The target is a ligand-binding SRPBCC domain-containing protein from Burkholderiales.

Target sequence: MQEEFTIDSTLNVSPSTLWASTFMNSVNWELWPLVRMTAPLAWRDYPPERWESGRLLFRSWVLLLGVLPVDLHSFRLKHIDAGEGFQENSSSWLNREWNHERKLLPAAGGCRVIDHISVVGRVPLLTALLMPVYRLVFRHRHARLRRKYGQVSN

Starting minibinder sequence: DEEDEKLKKFFKKLGIDKGEELFKLFKISYTEKSALAGELPTEEEIKQDAFQFVEGIGDIELTDEQKEEFSRLIKKDIKKILKKIKKKLS

Here is the predicted structure of the unmutated complex.
Amino acid sequence: MQEEFTIDSTLNVSPSTLWASTFMNSVNWELWPLVRMTAPLAWRDYPPERWESGRLLFRSWVLLLGVLPVDLHSFRLKHIDAGEGFQENSSSWLNREWNHERKLLPAAGGCRVIDHISVVGRVPLLTALLMPVYRLVFRHRHARLRRKYGQVSN
Amino acid sequence: DEEDEKLKKFFKKLGIDKGEELFKLFKISYTEKSALAGELPTEEEIKQDAFQFVEGIGDIELTDEQKEEFSRLIKKDIKKILKKIKKKLS
């Protein structure tokens, strides 16, 4: 019932610099042009230090190609470790649980960004079909990050 | 009908191409997927989600006046959505 995957990249940027850029507008830059996730004005460029854990932050439309509503995502954070990462524990129309942990680890030459995603979908067969899509989206997000910050070889 | 034409004009004023068609997708998706998720929203929650949808597809921020106008235009739609969700959950 639970399905998961991990994507990682080593970027030519410090963990602190990457952390300081972590907000919804940056998430949407990583997703472009595949998906757009909406956010209320108060949350679009708010720094991570203002994000509370343990309660619903806001609901976000997941818009395929920026227009087609495919999900409504209820953002919740389980844990925030400033400069080092976060643990999201969300739910949505399609997923009973959406768990996303992003770790920012110092590495020779920059920052190793590790995204771990764990999903408990509401309809198992649909979830199995969507897992490759979620993996592709995160591969795309990492390709965008590598374009922005540069990739460190090895 | 007349409400559809008013909604079409509303989206034109906002500069949202095919906004009325996209809002039809919102209504269908909201009804089917809320029921699939086992969620029974309030009318206020549906309204706030609709505002965010319009702001998202238009990449805009709605003014309070625009939110009031939109709320009046979609009042029946919100009630129909909620009624359909209740029926599907029963």

Every structure and binding outcome here comes from computation, and none is measured.

True or false: G56R, in the binder's helix 3, where glycine makes a backbone hydrogen bond to target R36, would boost predicted affinity? False; it falls steeply, and the starting design stays. The variant cannot be placed reliably on the target. A long, positive side chain may be both crowded and repelled so near R36.

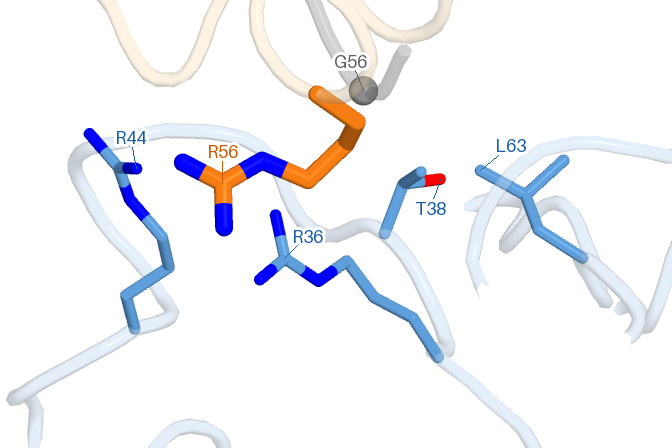
Binder edit G56R is shown with the old side chain gray, the new one orange, and target R36, T38, R44 and L63 blue. Only one of the repeated predictions is pictured each time, with dashes for its possible hydrogen bonds; the discussion ignores those that don't recur across predictions.

In helix 2, binder Y30 rests on target W61 and W93, while K33 touches W93 and hydrogen-bonds to the V70 backbone. In helix 3, binder F53 covers target W61, L63 and P69. Are Y30L, K33V and F53Y together predicted to strengthen or weaken binding? To weaken it, so none is kept. Y53 adds a hydrogen bond to the target's V67 backbone, but L30 loses W61, V33 loses the V70 bond, and binder E39 moves its salt bridge from target R59 to R122. The losses may outweigh the gain, though no single edit can be blamed.

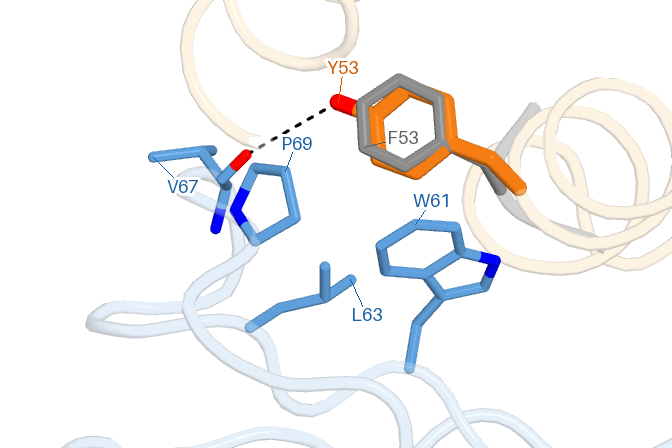
Binder edit F53Y is shown with target W61, L63, V67 and P69.

Binder D49, in helix 3, forms a salt bridge with target R59 and a backbone hydrogen bond with W61. How is predicted binding affected by D49F? Very negatively, and the edit is dropped. No dependable complex emerges, plausibly because phenylalanine cannot replace the charge that pairs with R59.

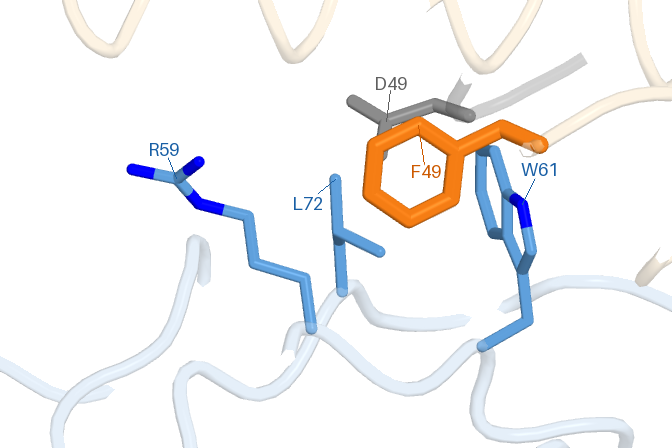
Binder edit D49F is shown with target R59, W61 and L72.

Is it true that S29A, replacing a helix 2 serine hydrogen-bonded to the target's P69 backbone, would raise predicted affinity? It is, and this becomes the best design so far. A29 only grazes target P69 and W93, while binder I57 gains contact with target V67. A hydrogen bond may be worth less here than a small, nonpolar residue that favors a helix.

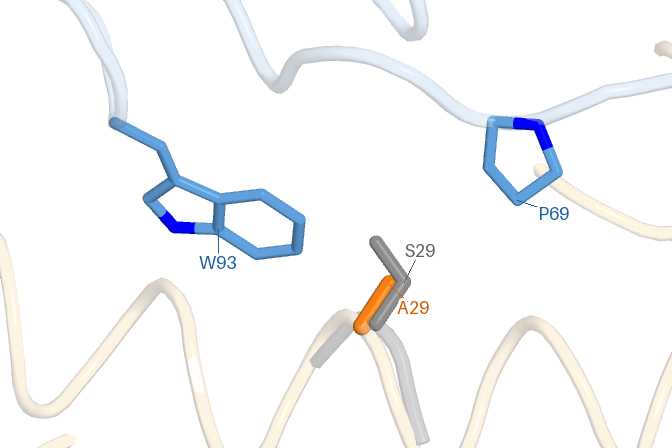
Binder edit S29A is shown with target P69 and W93.

Is Y30N, which takes the binder's helix 2 ring off target W61 and W93, expected to strengthen or weaken binding? To weaken it greatly, so tyrosine stays. The variant has no reliable placement, which suggests that a short polar amide is a poor substitute for a broad ring against tryptophans.

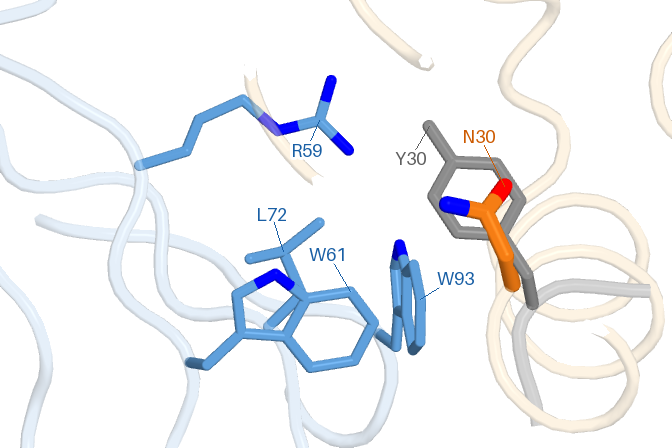
Binder edit Y30N is shown with target R59, W61, L72 and W93.

In the best design so far, K33 lies against target W93. How does predicted binding respond to K33A? It drops sharply, and lysine is retained. The model finds no convincing way for the proteins to meet. In this design, the lysine's long hydrocarbon stem may supply packing that the interface cannot spare.

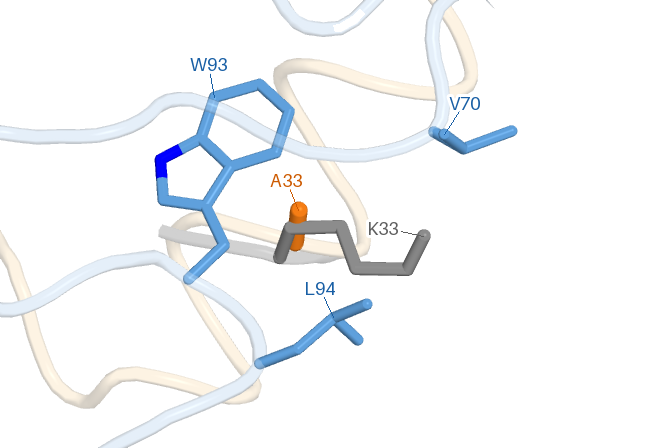
Binder edit K33A is shown with target V70, W93 and L94.

Binder Y30 touches target W61 and W93, F53 touches W61, L63 and P69, and G56 now just brushes R36, T38, L63 and G66. True or false: Y30F, F53W and G56P together would boost modelled affinity? False; it goes far down, and all are discarded. Without a trustworthy complex, the cause stays open: proline may distort helix 3, tryptophan may be too large, or the tyrosine hydroxyl may matter.

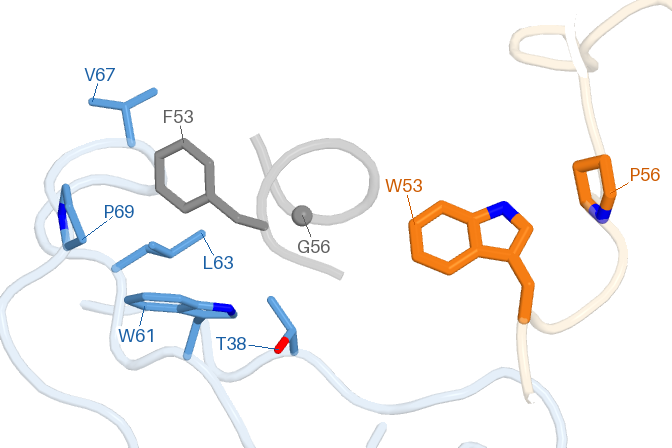
Binder edits F53W and G56P, laid onto the earlier design's pose, are shown with target T38, W61, L63, V67 and P69.

Binder L25, in helix 2, touches target P69. In the binder's loops, A37 meets target W93 and R122, and D59 lies against target R36 in a salt bridge. Are L25Y, A37P and D59N together predicted to strengthen or weaken binding? To strengthen it, and all three are carried forward.

Y25 reaches target L68 as well as P69, P37 shifts to target V123, and N59 packs against target R44 and hydrogen-bonds to it. Binder L36 gains target W93 and L94, and binder E55 gains a backbone hydrogen bond with R44. Meanwhile, binder E39 loses its salt bridge to R59, and binder Q52 lets go of target T38 and P40. Broader nonpolar packing may explain the gain, but the credit belongs to the set.

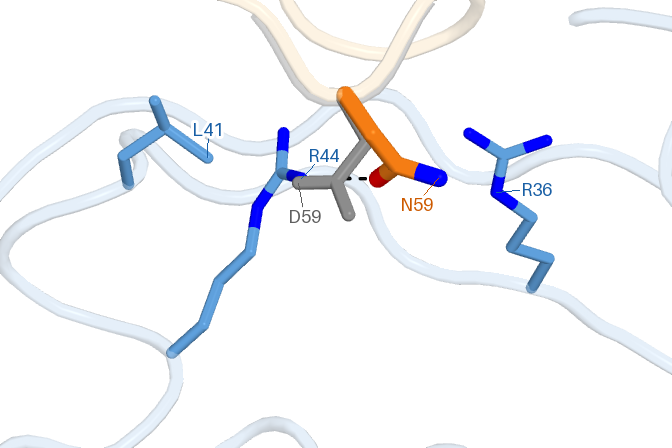
Binder edit D59N, with the old binder laid onto the new pose, is shown with target R36, L41 and R44.

How is predicted binding affected by K33F, where the binder's lysine still leans on target W93? Positively, giving a new best design so far. F33 contacts both V70 and W93 of the target. Binder S34 and P37 also settle against W93, although P37 leaves V123 and E55 loses its bond to R44. An uncharged ring probably suits this hydrophobic patch better than lysine does.

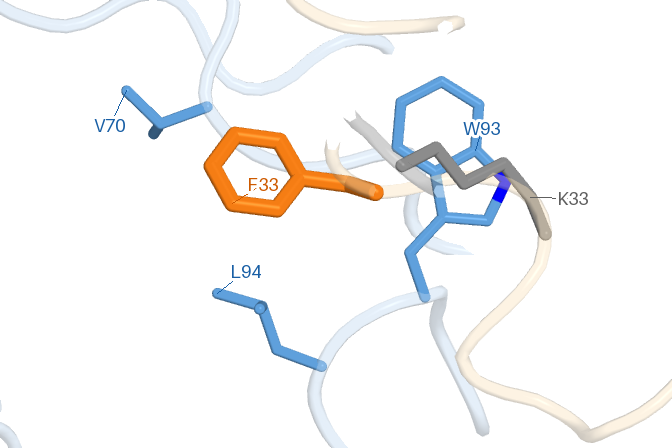
Binder edit K33F is shown with target V70, W93 and L94.

True or false: L36M, at a helix 2 leucine resting on target W93 and L94, would lift predicted affinity? False; it stays about level, and leucine remains. Methionine touches the same residues, so these similarly sized nonpolar side chains seem to do the same job.

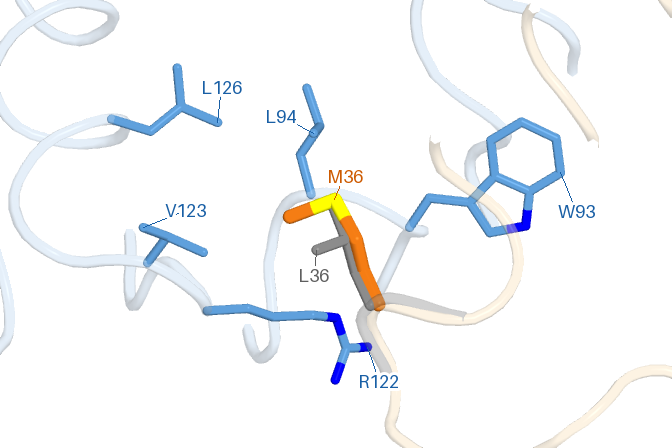
Binder edit L36M is shown with target W93, L94, R122, V123 and L126.

Binder A29 now sits against target P69. Is the A29F variant predicted to bind more strongly or more weakly? More weakly, so alanine stays. The ring reaches target W61, P69, V70, D71 and W93, and binder F53 regains L63, yet binder D49 loses contact with target L72. A bulky group here may push its neighbors out of their best fit, however much it touches.

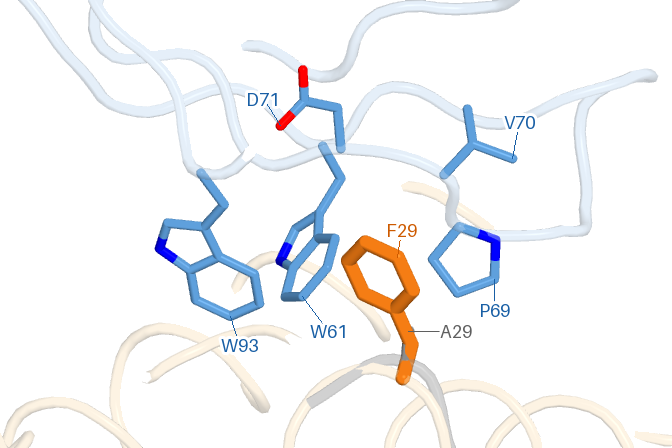
Binder edit A29F is shown with target W61, P69, V70, D71 and W93.

What does S34V, at a helix 2 serine touching target W93, do to predicted binding? It lowers it, and the edit is set aside. Valine still touches W93, and binder F33 gains target L94, so the contacts do not explain the decline. One possibility is that a beta-branched side chain sits poorly in this helix.

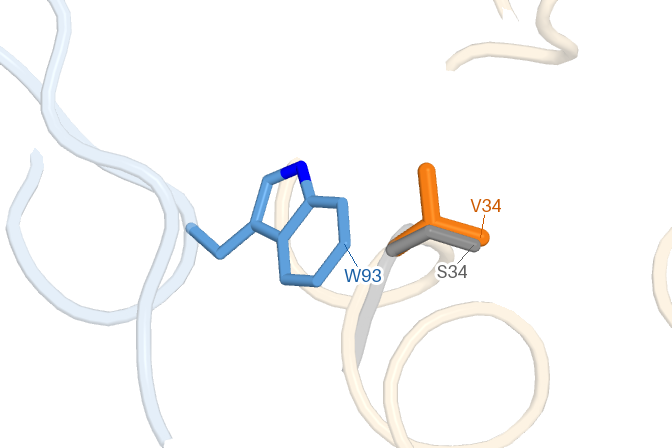
Binder edit S34V is shown with target W93.

Is it true that F33A, removing the binder's ring from target V70 and W93, would boost computed affinity? No; it stays roughly level, and F33 is kept. Alanine holds on to W93 but loses V70. Recall that alanine here is very costly before L25Y, A37P and D59N arrive. Those edits apparently make the interface less dependent on this side chain, perhaps because binder L36 now also covers W93.

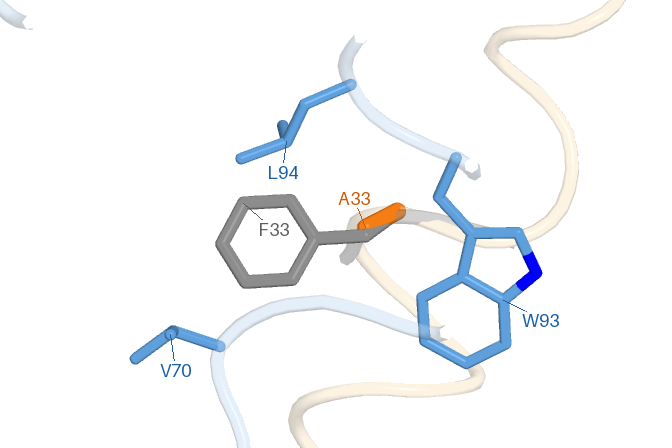
Binder edit F33A is shown with target V70, W93 and L94.

Binder Q52, in helix 3, makes only glancing contact with target R59 and W61. Is Q52D predicted to strengthen or weaken binding? To weaken it severely, so glutamine stays. D52 skims W61, and binder D49 loses target L72, changes that hardly explain so large an effect. Another negative charge one turn from D49 may disturb that residue's position.

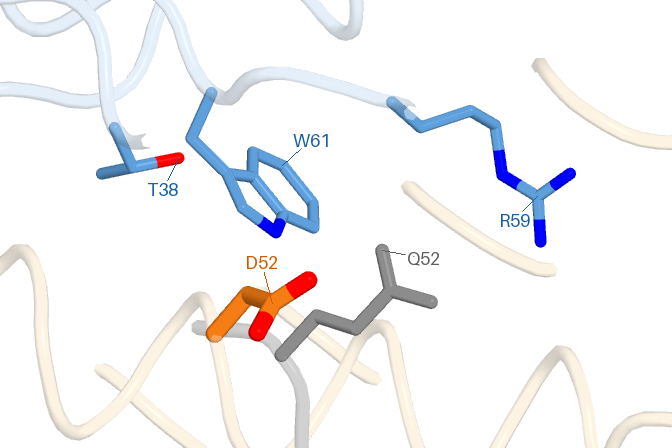
Binder edit Q52D is shown with target T38, R59 and W61.

Binder S34 touches target W93, F53 lies on target W61 and P69, and binder loop residue I60 has no lasting target contact. How is predicted binding affected by S34F, F53P and I60V together? Very negatively, and none is adopted. No credible bound arrangement appears. Proline is a natural suspect, since it removes an interface ring and can break helix 3, but this trial does not separate the edits.

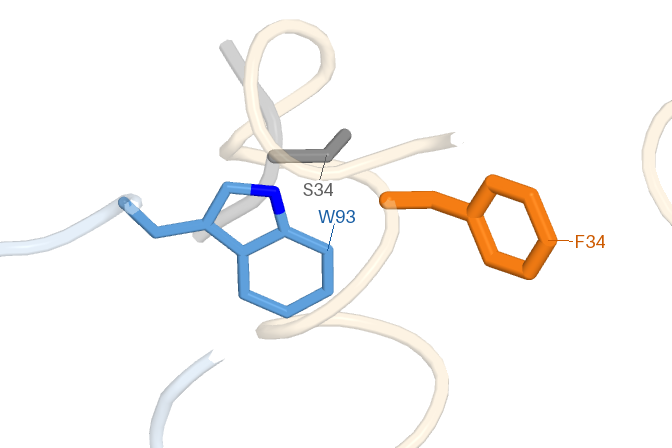
Binder edit S34F, laid onto the earlier design's pose, is shown with target W93.

The overall best design carries L25Y, S29A, K33F, A37P and D59N. Its interface is confidently modelled, and it is predicted to bind far better than the start.

Final sequence: DEEDEKLKKFFKKLGIDKGEELFKYFKIAYTEFSALPGELPTEEEIKQDAFQFVEGIGNIELTDEQKEEFSRLIKKDIKKILKKIKKKLS

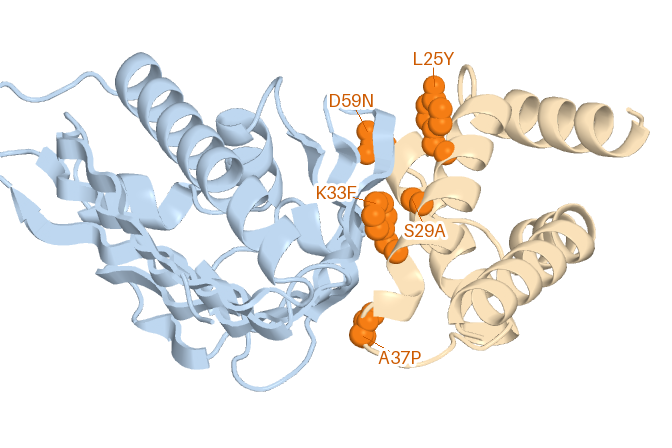
The whole final complex is shown with the target pale blue, the binder pale orange, and side chains that differ from the start as orange spheres.

So what does this target want from a binder? The predictions favor an aromatic and nonpolar face over target W61, W93 and the strand from V67 to V70. Binder L22, Y25, F26, Y30, F33, L36 and F53 supply it, with P37 against target W93 and R122. Position 29 does best with a small alanine, and position 36 accepts leucine or methionine. Position 33 favors phenylalanine over lysine, with alanine tolerated only in the later design. Among polar residues, the predictions favor binder D49 paired with target R59, glutamine at 52 and serine at 34. Binder N59, bonded to target R44, is supported only as a set with Y25 and P37.

The predictions argue against bulk at 29, asparagine at 30, valine at 34, a ring in place of the acid at 49, aspartate at 52, and arginine in place of G56, whose backbone bonds to target R36.